# Fitting a nanobody to a charged helical surface

How does a protein grip a surface where acids, bases and greasy side chains sit close together? Covering a charge strips away its water, so a binder has to offer something in return while also fitting the nonpolar patches. That is the problem posed by this largely helical site on a zinc-ribbon domain-containing protein from Atribacterota.

Here is the target: MVLEGEVLKNYWNIFRLKMHLRSLIGEKDQGFLSLGKKAFQLIHDKELEREDLKENVQEILSIEDEIDQVREALHREMGQPPRKQCQSCGKYIDTYARYCPHCGNIQERSKSE

And here is our starting nanobody: QVQLQESGGGLVQAGGSLRLSCAASGQSVSRLYIGWFRQAPGKEREFVALITWGDRFPYYADSVQGRFTISRDNAETTVYLQMNSLKPEDTAVYYCAADRYLNLYDPNGYDYWGQGTQVTVSS

Predicted complex (target, then binder):
Amino acid sequence: MVLEGEVLKNYWNIFRLKMHLRSLIGEKDQGFLSLGKKAFQLIHDKELEREDLKENVQEILSIEDEIDQVREALHREMGQPPRKQCQSCGKYIDTYARYCPHCGNIQERSKSE
Amino acid sequence: QVQLQESGGGLVQAGGSLRLSCAASGQSVSRLYIGWFRQAPGKEREFVALITWGDRFPYYADSVQGRFTISRDNAETTVYLQMNSLKPEDTAVYYCAADRYLNLYDPNGYDYWGQGTQVTVSS
Repeated sequence: MVLEGEVLKNYWNIFRLKMHLRSLIGEKDQGFLSLGKKAFQLIHDKELEREDLKENVQEILSIEDEIDQVREALHREMGQPPRKQCQSCGKYIDTYARYCPHCGNIQERSKSE
Repeated sequence: QVQLQESGGGLVQAGGSLRLSCAASGQSVSRLYIGWFRQAPGKEREFVALITWGDRFPYYADSVQGRFTISRDNAETTVYLQMNSLKPEDTAVYYCAADRYLNLYDPNGYDYWGQGTQVTVSS
């Protein structure tokens, strides 16, 4: 199969996005591993406080935000209809969704804009 | 609420190097996708490179792959474009651009723009 012009460019966009997504998933896995090691040690030492893990959790949430961005970019490059972001959690959801399937929050209706 | 300031442009001979800088200031600039576009006279603005804020992952246009390197400082407020092995066809005004969403190659997907810096590569 021979790729020409715009088709070849689109193929490389998809390839780069997929490689980036794989890298981010690996980083998320490392974040959970680091979180688990830290939590295990703190519990073993009977020193765990809620604030001790806050930074680890925020880092993982930030990686998930970027995963969502890469997935939406990939979705667009594959010719899928655009989606919207949940007003509460920021994850991409169907344009007409009234509730976010990820966090459950209600989505405000668009005013004629 | 976000301002972008480019620097580092100039005149260089073919085969030479330049380093462009884009300083971002304003609210939440550490969470911006920041990149570079360029526009030669009579041509449309074209994508050059983009770096992500999370894992600092770079995207490059095919025409600059292997010659240009985009990077981002630890404070995530300054993005650099190292341009090596410059060719006359790299001559253009280079614009720093940023957005809160990953839009890759589409200049219409970027909300924030710098004023541009001229790069001229002579034969």

All the structures and binding outcomes we will see are computed predictions, not laboratory measurements. Numbering is sequential along each chain, without antibody conventions. Each mutant is built on the best nanobody so far, the template, and compared with it.

## 1. P58T

We begin in the binder's CDR2 loop, where Pro58 has no lasting contact with the target. Our model estimates that P58T diminishes binding, so we keep the template. No reliable pose emerges. Contacts don't explain this, though proline's rigid ring may help position its aromatic neighbours.

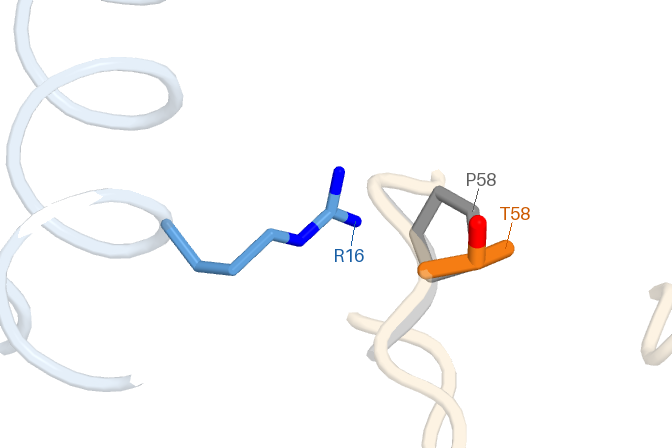
P58T near the target's Arg16, with the old side chain gray, the new one orange and target residues blue. Each close-up shows one of several predicted models, with close polar atoms joined by dashes; only those that persist from model to model count as bonds in the text.

## 2. T52S/P107D

Thr52, in CDR2, rests against the target's His20 and Glu66 and hydrogen-bonds to the latter; Pro107, in CDR3, has no steady partner. If we introduce T52S/P107D, we see much looser predicted binding. The mutant cannot be placed reliably. Serine keeps the hydroxyl but lacks a methyl that may steady it, although either mutation could be responsible.

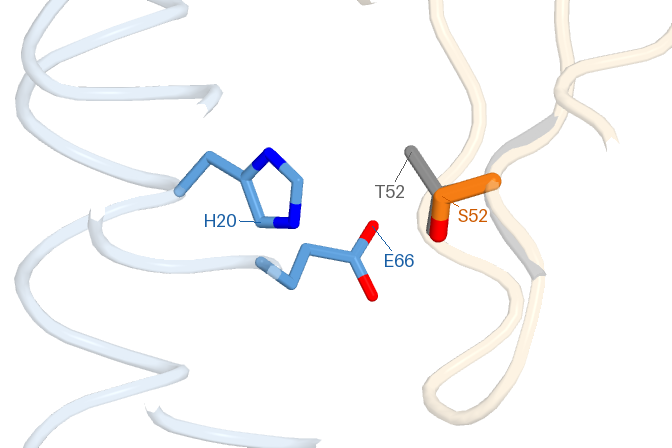
T52S, laid onto the template's pose, beside the target's His20 and Glu66.

## 3. R31Q/D55E

Arg31, in CDR1, hydrogen-bonds to the target's Ser62 and pairs with its Asp65. The binder's Asp55 hydrogen-bonds to target His20 and touches Leu24, near the like-charged Glu27 and Glu66. Think of R31Q/D55E as a large predicted downgrade. The pose is uncertain, but removing a positive charge while lengthening an acid plausibly suits this acidic patch poorly.

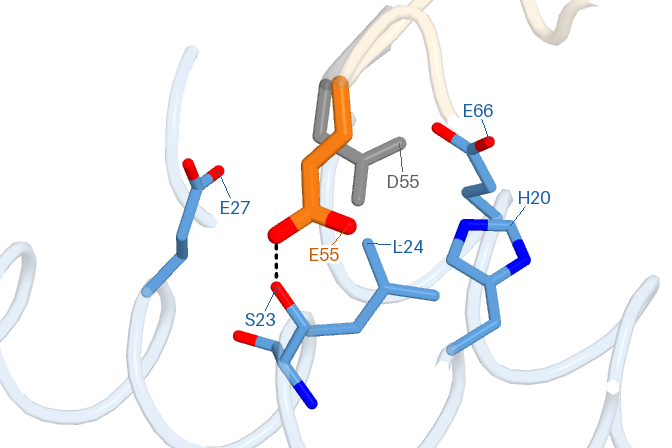
D55E among the target's His20, Ser23, Leu24, Glu27 and Glu66.

## 4. G54S/R100L

Gly54, in CDR2, hydrogen-bonds through its backbone to the target's Glu66, while Arg100, in CDR3, only grazes target Gln69. Our model estimates that G54S/R100L weakens binding. There is no dependable pose to inspect, and we cannot separate the added hydroxyl from the lost charge.

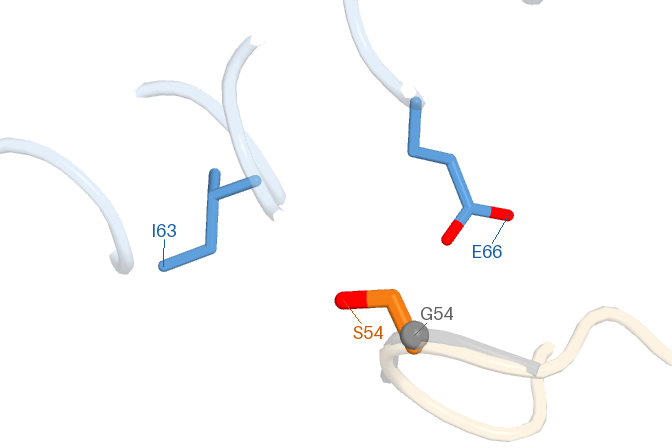
G54S beside the target's Ile63 and Glu66.

## 5. G54R

Again we change Gly54, whose only contact is that backbone bond to the target's Glu66. If we introduce G54R, we see tighter predicted binding, and this becomes the template.

Arg54 forms salt bridges with the target's Glu27, Glu59 and Glu66 and lies against its Ser62 and Ile63. A long, positive side chain probably reaches and compensates this acid cluster as glycine and serine cannot. That seems to outweigh what the binder gives up: Arg31's salt bridge to Asp65, Tyr33's packing on Glu66 and Asp55's on Leu24.

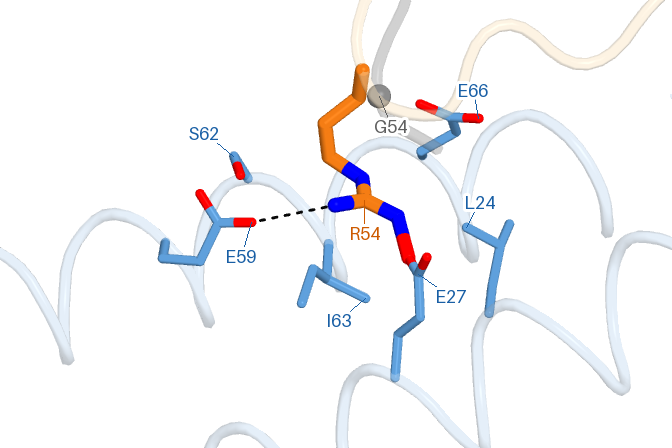
G54R amid the target's Leu24, Glu27, Glu59, Ser62, Ile63 and Glu66.

## 6. N103L/P107D

In CDR3, Asn103 only brushes the target's Arg76, and Pro107 has no lasting contact. Think of N103L/P107D as a predicted upgrade, which we carry forward.

Neither new side chain gains a contact, but the binder's Arg54 now packs against target Glu66, and its Leu102 against Ala73. The loop may settle differently, though we cannot credit either mutation alone. Since P107D is tolerated here, suspicion for the second mutant leans toward T52S.

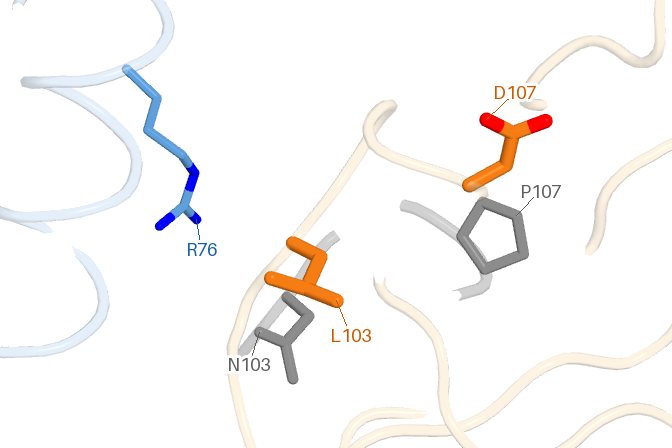
N103L/P107D, with the target's Arg76.

## 7. Y33T/Y101A

Tyr33 in CDR1 and Tyr101 in CDR3 both lean on the target's Gln69; Tyr101 also packs against and hydrogen-bonds to its Gln85. Our model estimates that Y33T/Y101A sharply diminishes binding, and the template stands. No convincing pose appears. Shrinking both side chains probably leaves these glutamines poorly covered.

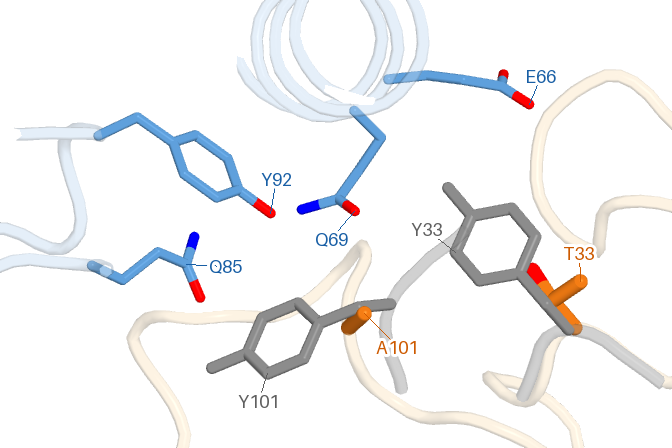
Y33T/Y101A, laid onto the template's pose, near the target's Glu66, Gln69, Gln85 and Tyr92.

## 8. L103E/Y105Q

Still in CDR3, Leu103 skims the target's Arg76, while Tyr105 now lies against its Glu77. If we introduce L103E/Y105Q, we see far looser predicted binding. The placement is unreliable. Any attraction between the new glutamate and Arg76 apparently falls short, perhaps because two sizeable packing surfaces become polar at once.

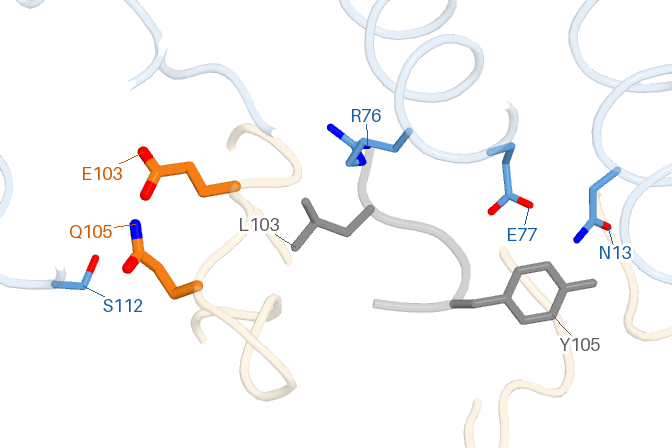
L103E/Y105Q, laid onto the template's pose, with the target's Asn13, Arg76, Glu77 and Ser112.

## 9. R54T/Y59G

Arg54 holds the target's glutamate cluster. Tyr59, also in CDR2, spans target Arg16, Leu17 and His20 and hydrogen-bonds to the histidine. Think of R54T/Y59G as a severe predicted downgrade. No trustworthy pose remains, likely because a charged anchor and a broad ring disappear together.

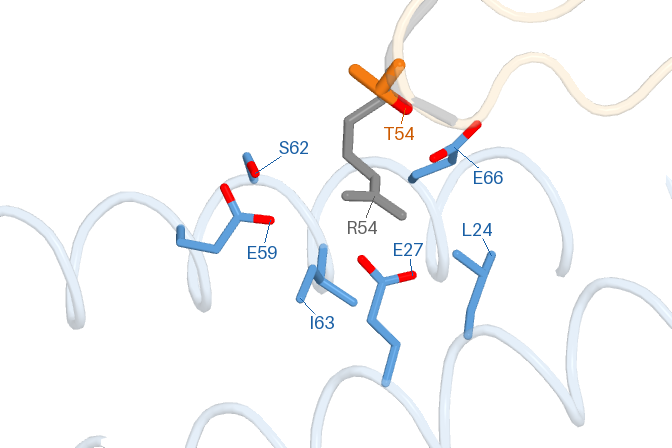
R54T, laid onto the template's pose, facing the target's Leu24, Glu27, Glu59, Ser62, Ile63 and Glu66.

## 10. D55E/F57Q

Asp55 hydrogen-bonds to the target's His20, and nearby Phe57 covers target Arg16 and His20. Our model estimates that D55E/F57Q greatly reduces binding. The pose is unresolved. Glutamine may be a poor substitute for the ring, or the longer acid may approach the target's glutamates too closely; D55E has only appeared in pairs.

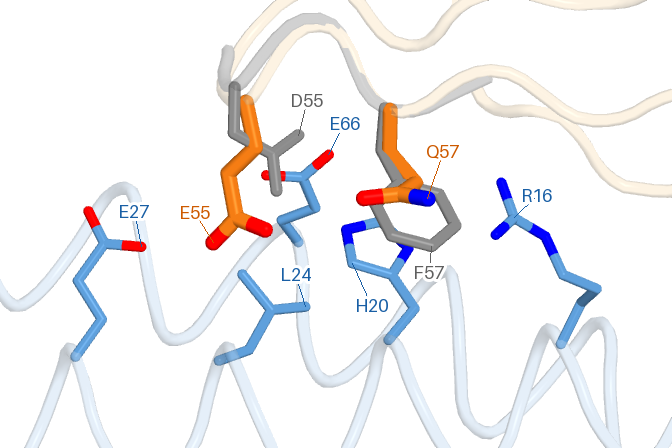
D55E/F57Q, laid onto the template's pose, with the target's Arg16, His20, Leu24, Glu27 and Glu66.

## 11. Y59M

Now we change only Tyr59, with its contacts to the target's Arg16, Leu17 and His20. If we introduce Y59M, we see much looser predicted binding. The model finds no secure pose. Methionine is greasy but has neither a flat ring nor a hydroxyl, so hydrophobicity alone seems insufficient.

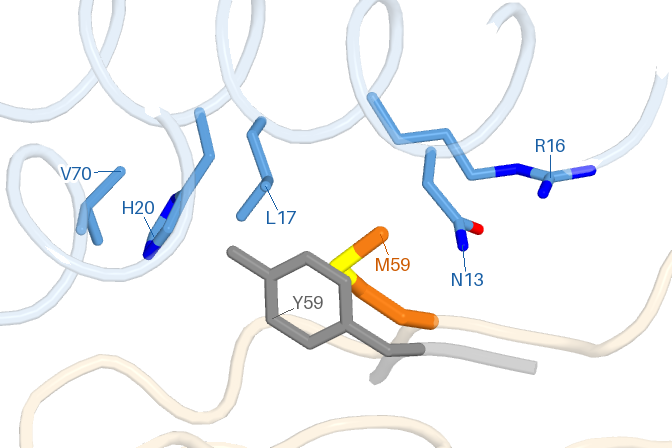
Y59M near the target's Asn13, Arg16, Leu17, His20 and Val70.

## 12. S30K/Y101N

Ser30, in CDR1, has no steady partner; Tyr101 touches the target's Gln69 and Gln85, hydrogen-bonding to the latter. Think of S30K/Y101N as a predicted upgrade, and our new template.

Asn101 hydrogen-bonds to both glutamines and still packs against Gln69, although binder Leu102 loses target Ala73. An amide can both donate and accept hydrogen bonds, which plausibly suits these partners. Lys30 makes no lasting contact, but we cannot exclude a contribution from it.

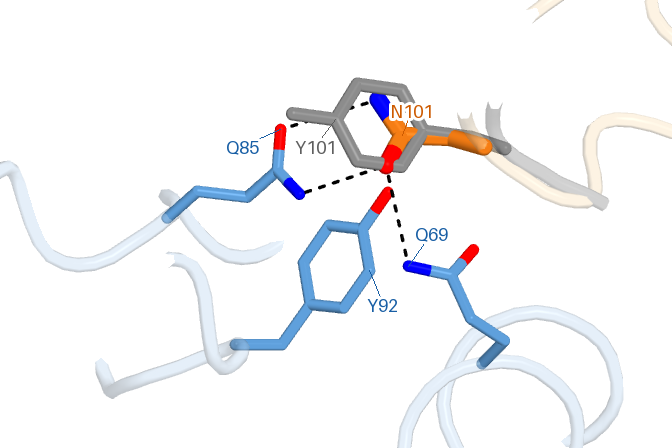
Y101N with the target's Gln69, Gln85 and Tyr92.

## 13. N101R

Asn101 links the target's Gln69 and Gln85. Our model estimates that N101R diminishes binding drastically, so the template stays. Arg101 finds no steady partner. Tyrosine and asparagine both engage these glutamines, and a flexible, charged side chain may simply prefer the solvent.

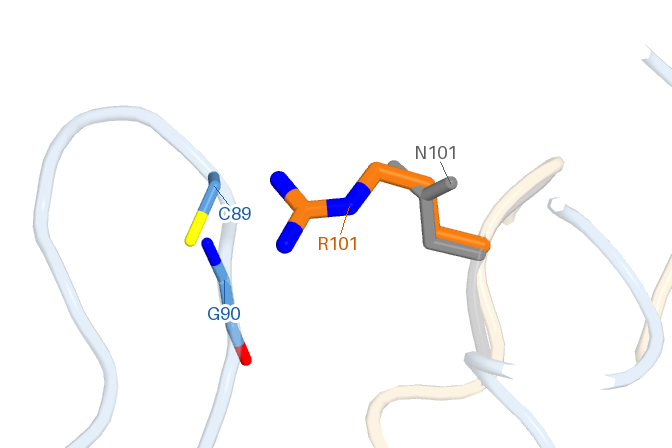
N101R, with the template laid onto the new pose, near the target's Cys89 and Gly90.

## 14. L104I

Leu104, in CDR3, sits against the target's Leu17. If we introduce L104I, we see far looser predicted binding. Ile104 touches target Val70 instead, and the binder's Tyr33 picks up packing and a hydrogen bond with Glu66 while Thr52 loses its bond there. Moving the branch toward the backbone apparently redirects the side chain and disturbs the wider fit.

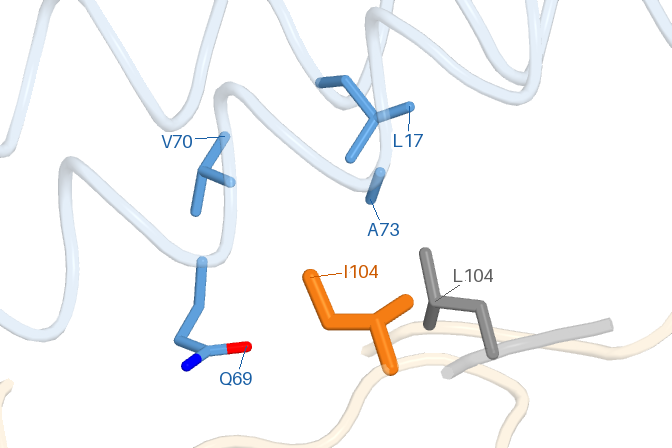
L104I among the target's Leu17, Gln69, Val70 and Ala73.

## 15. T52S/N101R

Thr52 hydrogen-bonds to the target's Glu66, and Asn101 to its two glutamines. Think of T52S/N101R as a major predicted downgrade.

The pose shifts, leaving Ser52 scarcely touching Glu66 and Arg101 unpartnered. The binder's Arg54 stops packing on target Ser62 and Ile63, and its Tyr59 on Arg16. New contacts, including Tyr33 to target Glu66 and Phe57 to Leu17, do not compensate. N101R alone could account for a large loss.

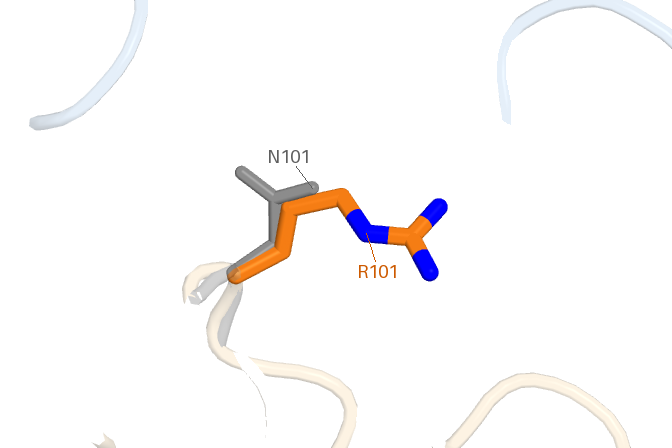
N101R, with the template laid onto the new pose and no target residue close enough to draw.

## 16. F57I/Y59K

Phe57 and Tyr59 both rest on the target's His20, with Tyr59 also reaching its Arg16 and Leu17. Our model estimates that F57I/Y59K strongly diminishes binding. No credible pose results. Both rings are gone, and lysine may bring an unwelcome positive charge toward Arg16.

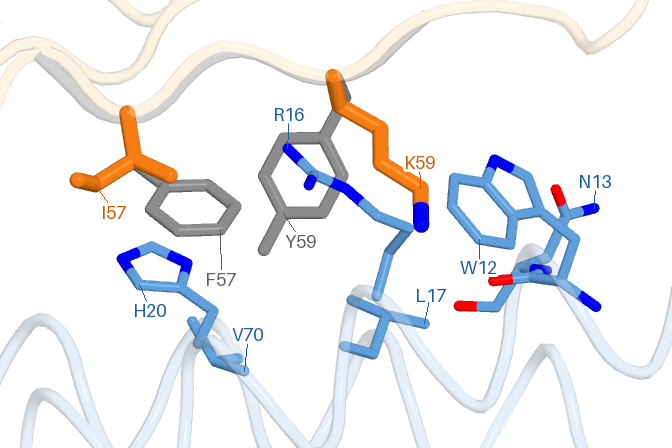
F57I/Y59K, laid onto the template's pose, with the target's Trp12, Asn13, Arg16, Leu17, His20 and Val70.

## 17. T52S/R54S

Thr52 and Arg54 share the target's Glu66, and Arg54 also pairs with its Glu27 and Glu59. If we introduce T52S/R54S, we see much looser predicted binding. The pose is again uncertain. Two short hydroxyl side chains probably cannot satisfy the acid cluster, though the blame cannot be divided.

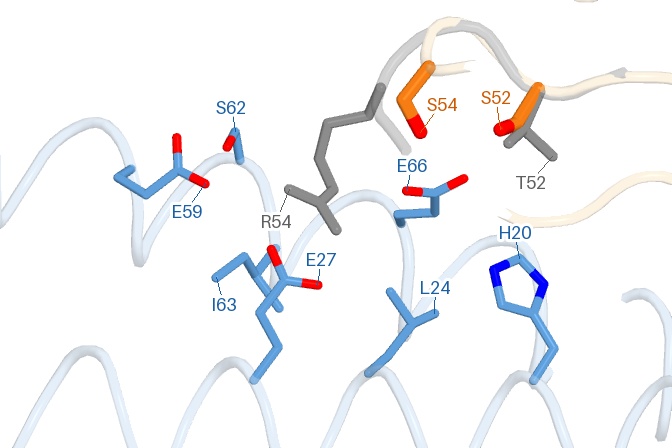
T52S/R54S, laid onto the template's pose, with the target's His20, Leu24, Glu27, Glu59, Ser62, Ile63 and Glu66.

## 18. D55H/Y59M

Asp55 hydrogen-bonds to the target's His20 near its Glu27 and Glu66, while Tyr59 covers target Arg16, Leu17 and His20. Think of D55H/Y59M as a steep predicted downgrade.

His55 packs against target Leu24 and Glu27, but Met59 only grazes Arg16 and Leu17. Both hydrogen bonds to His20 vanish, as does binder Arg54's salt bridge to Glu66. Since Y59M alone fared badly, the value of removing Asp55's charge remains open.

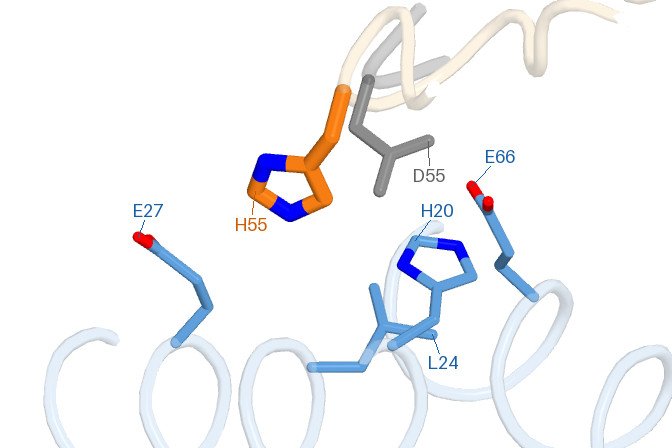
D55H beside the target's His20, Leu24, Glu27 and Glu66.

## What this target wants

The best design is mutant 12, carrying S30K/G54R/Y101N/N103L/P107D. It has a confidently modelled interface and far better predicted binding than the start.

Its sequence is: QVQLQESGGGLVQAGGSLRLSCAASGQSVKRLYIGWFRQAPGKEREFVALITWRDRFPYYADSVQGRFTISRDNAETTVYLQMNSLKPEDTAVYYCAADRNLLLYDDNGYDYWGQGTQVTVSS

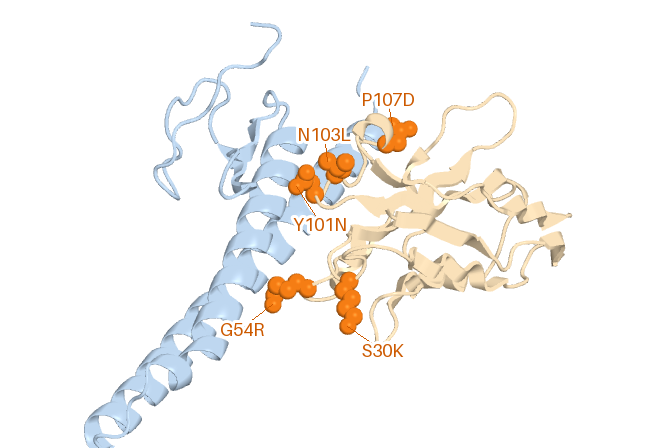
The final complex, with the target pale blue, the binder pale orange and side chains that differ from the start as orange spheres.

In CDR2, the predictions favor a long positive side chain at 54 for the target's Glu27, Glu59 and Glu66, and tyrosine at 59 across its Arg16, Leu17 and His20. Thr52, Asp55 and Phe57 support these around target Glu66 and His20, though none was tested alone.

In CDR3, they favor a neutral hydrogen-bonding side chain at 101 for the target's Gln69 and Gln85, and leucine at 104 against its Leu17. The binder's Leu102 adds backbone bonds to target Gln69 and Arg76, and its Tyr105 meets Asn13 and Glu77.

The predictions argue against shortening Arg54, replacing the rings around the target's His20, putting arginine at 101, or assuming that isoleucine can stand in for Leu104. They also favor keeping Pro58, which seems to matter without any steady contact of its own.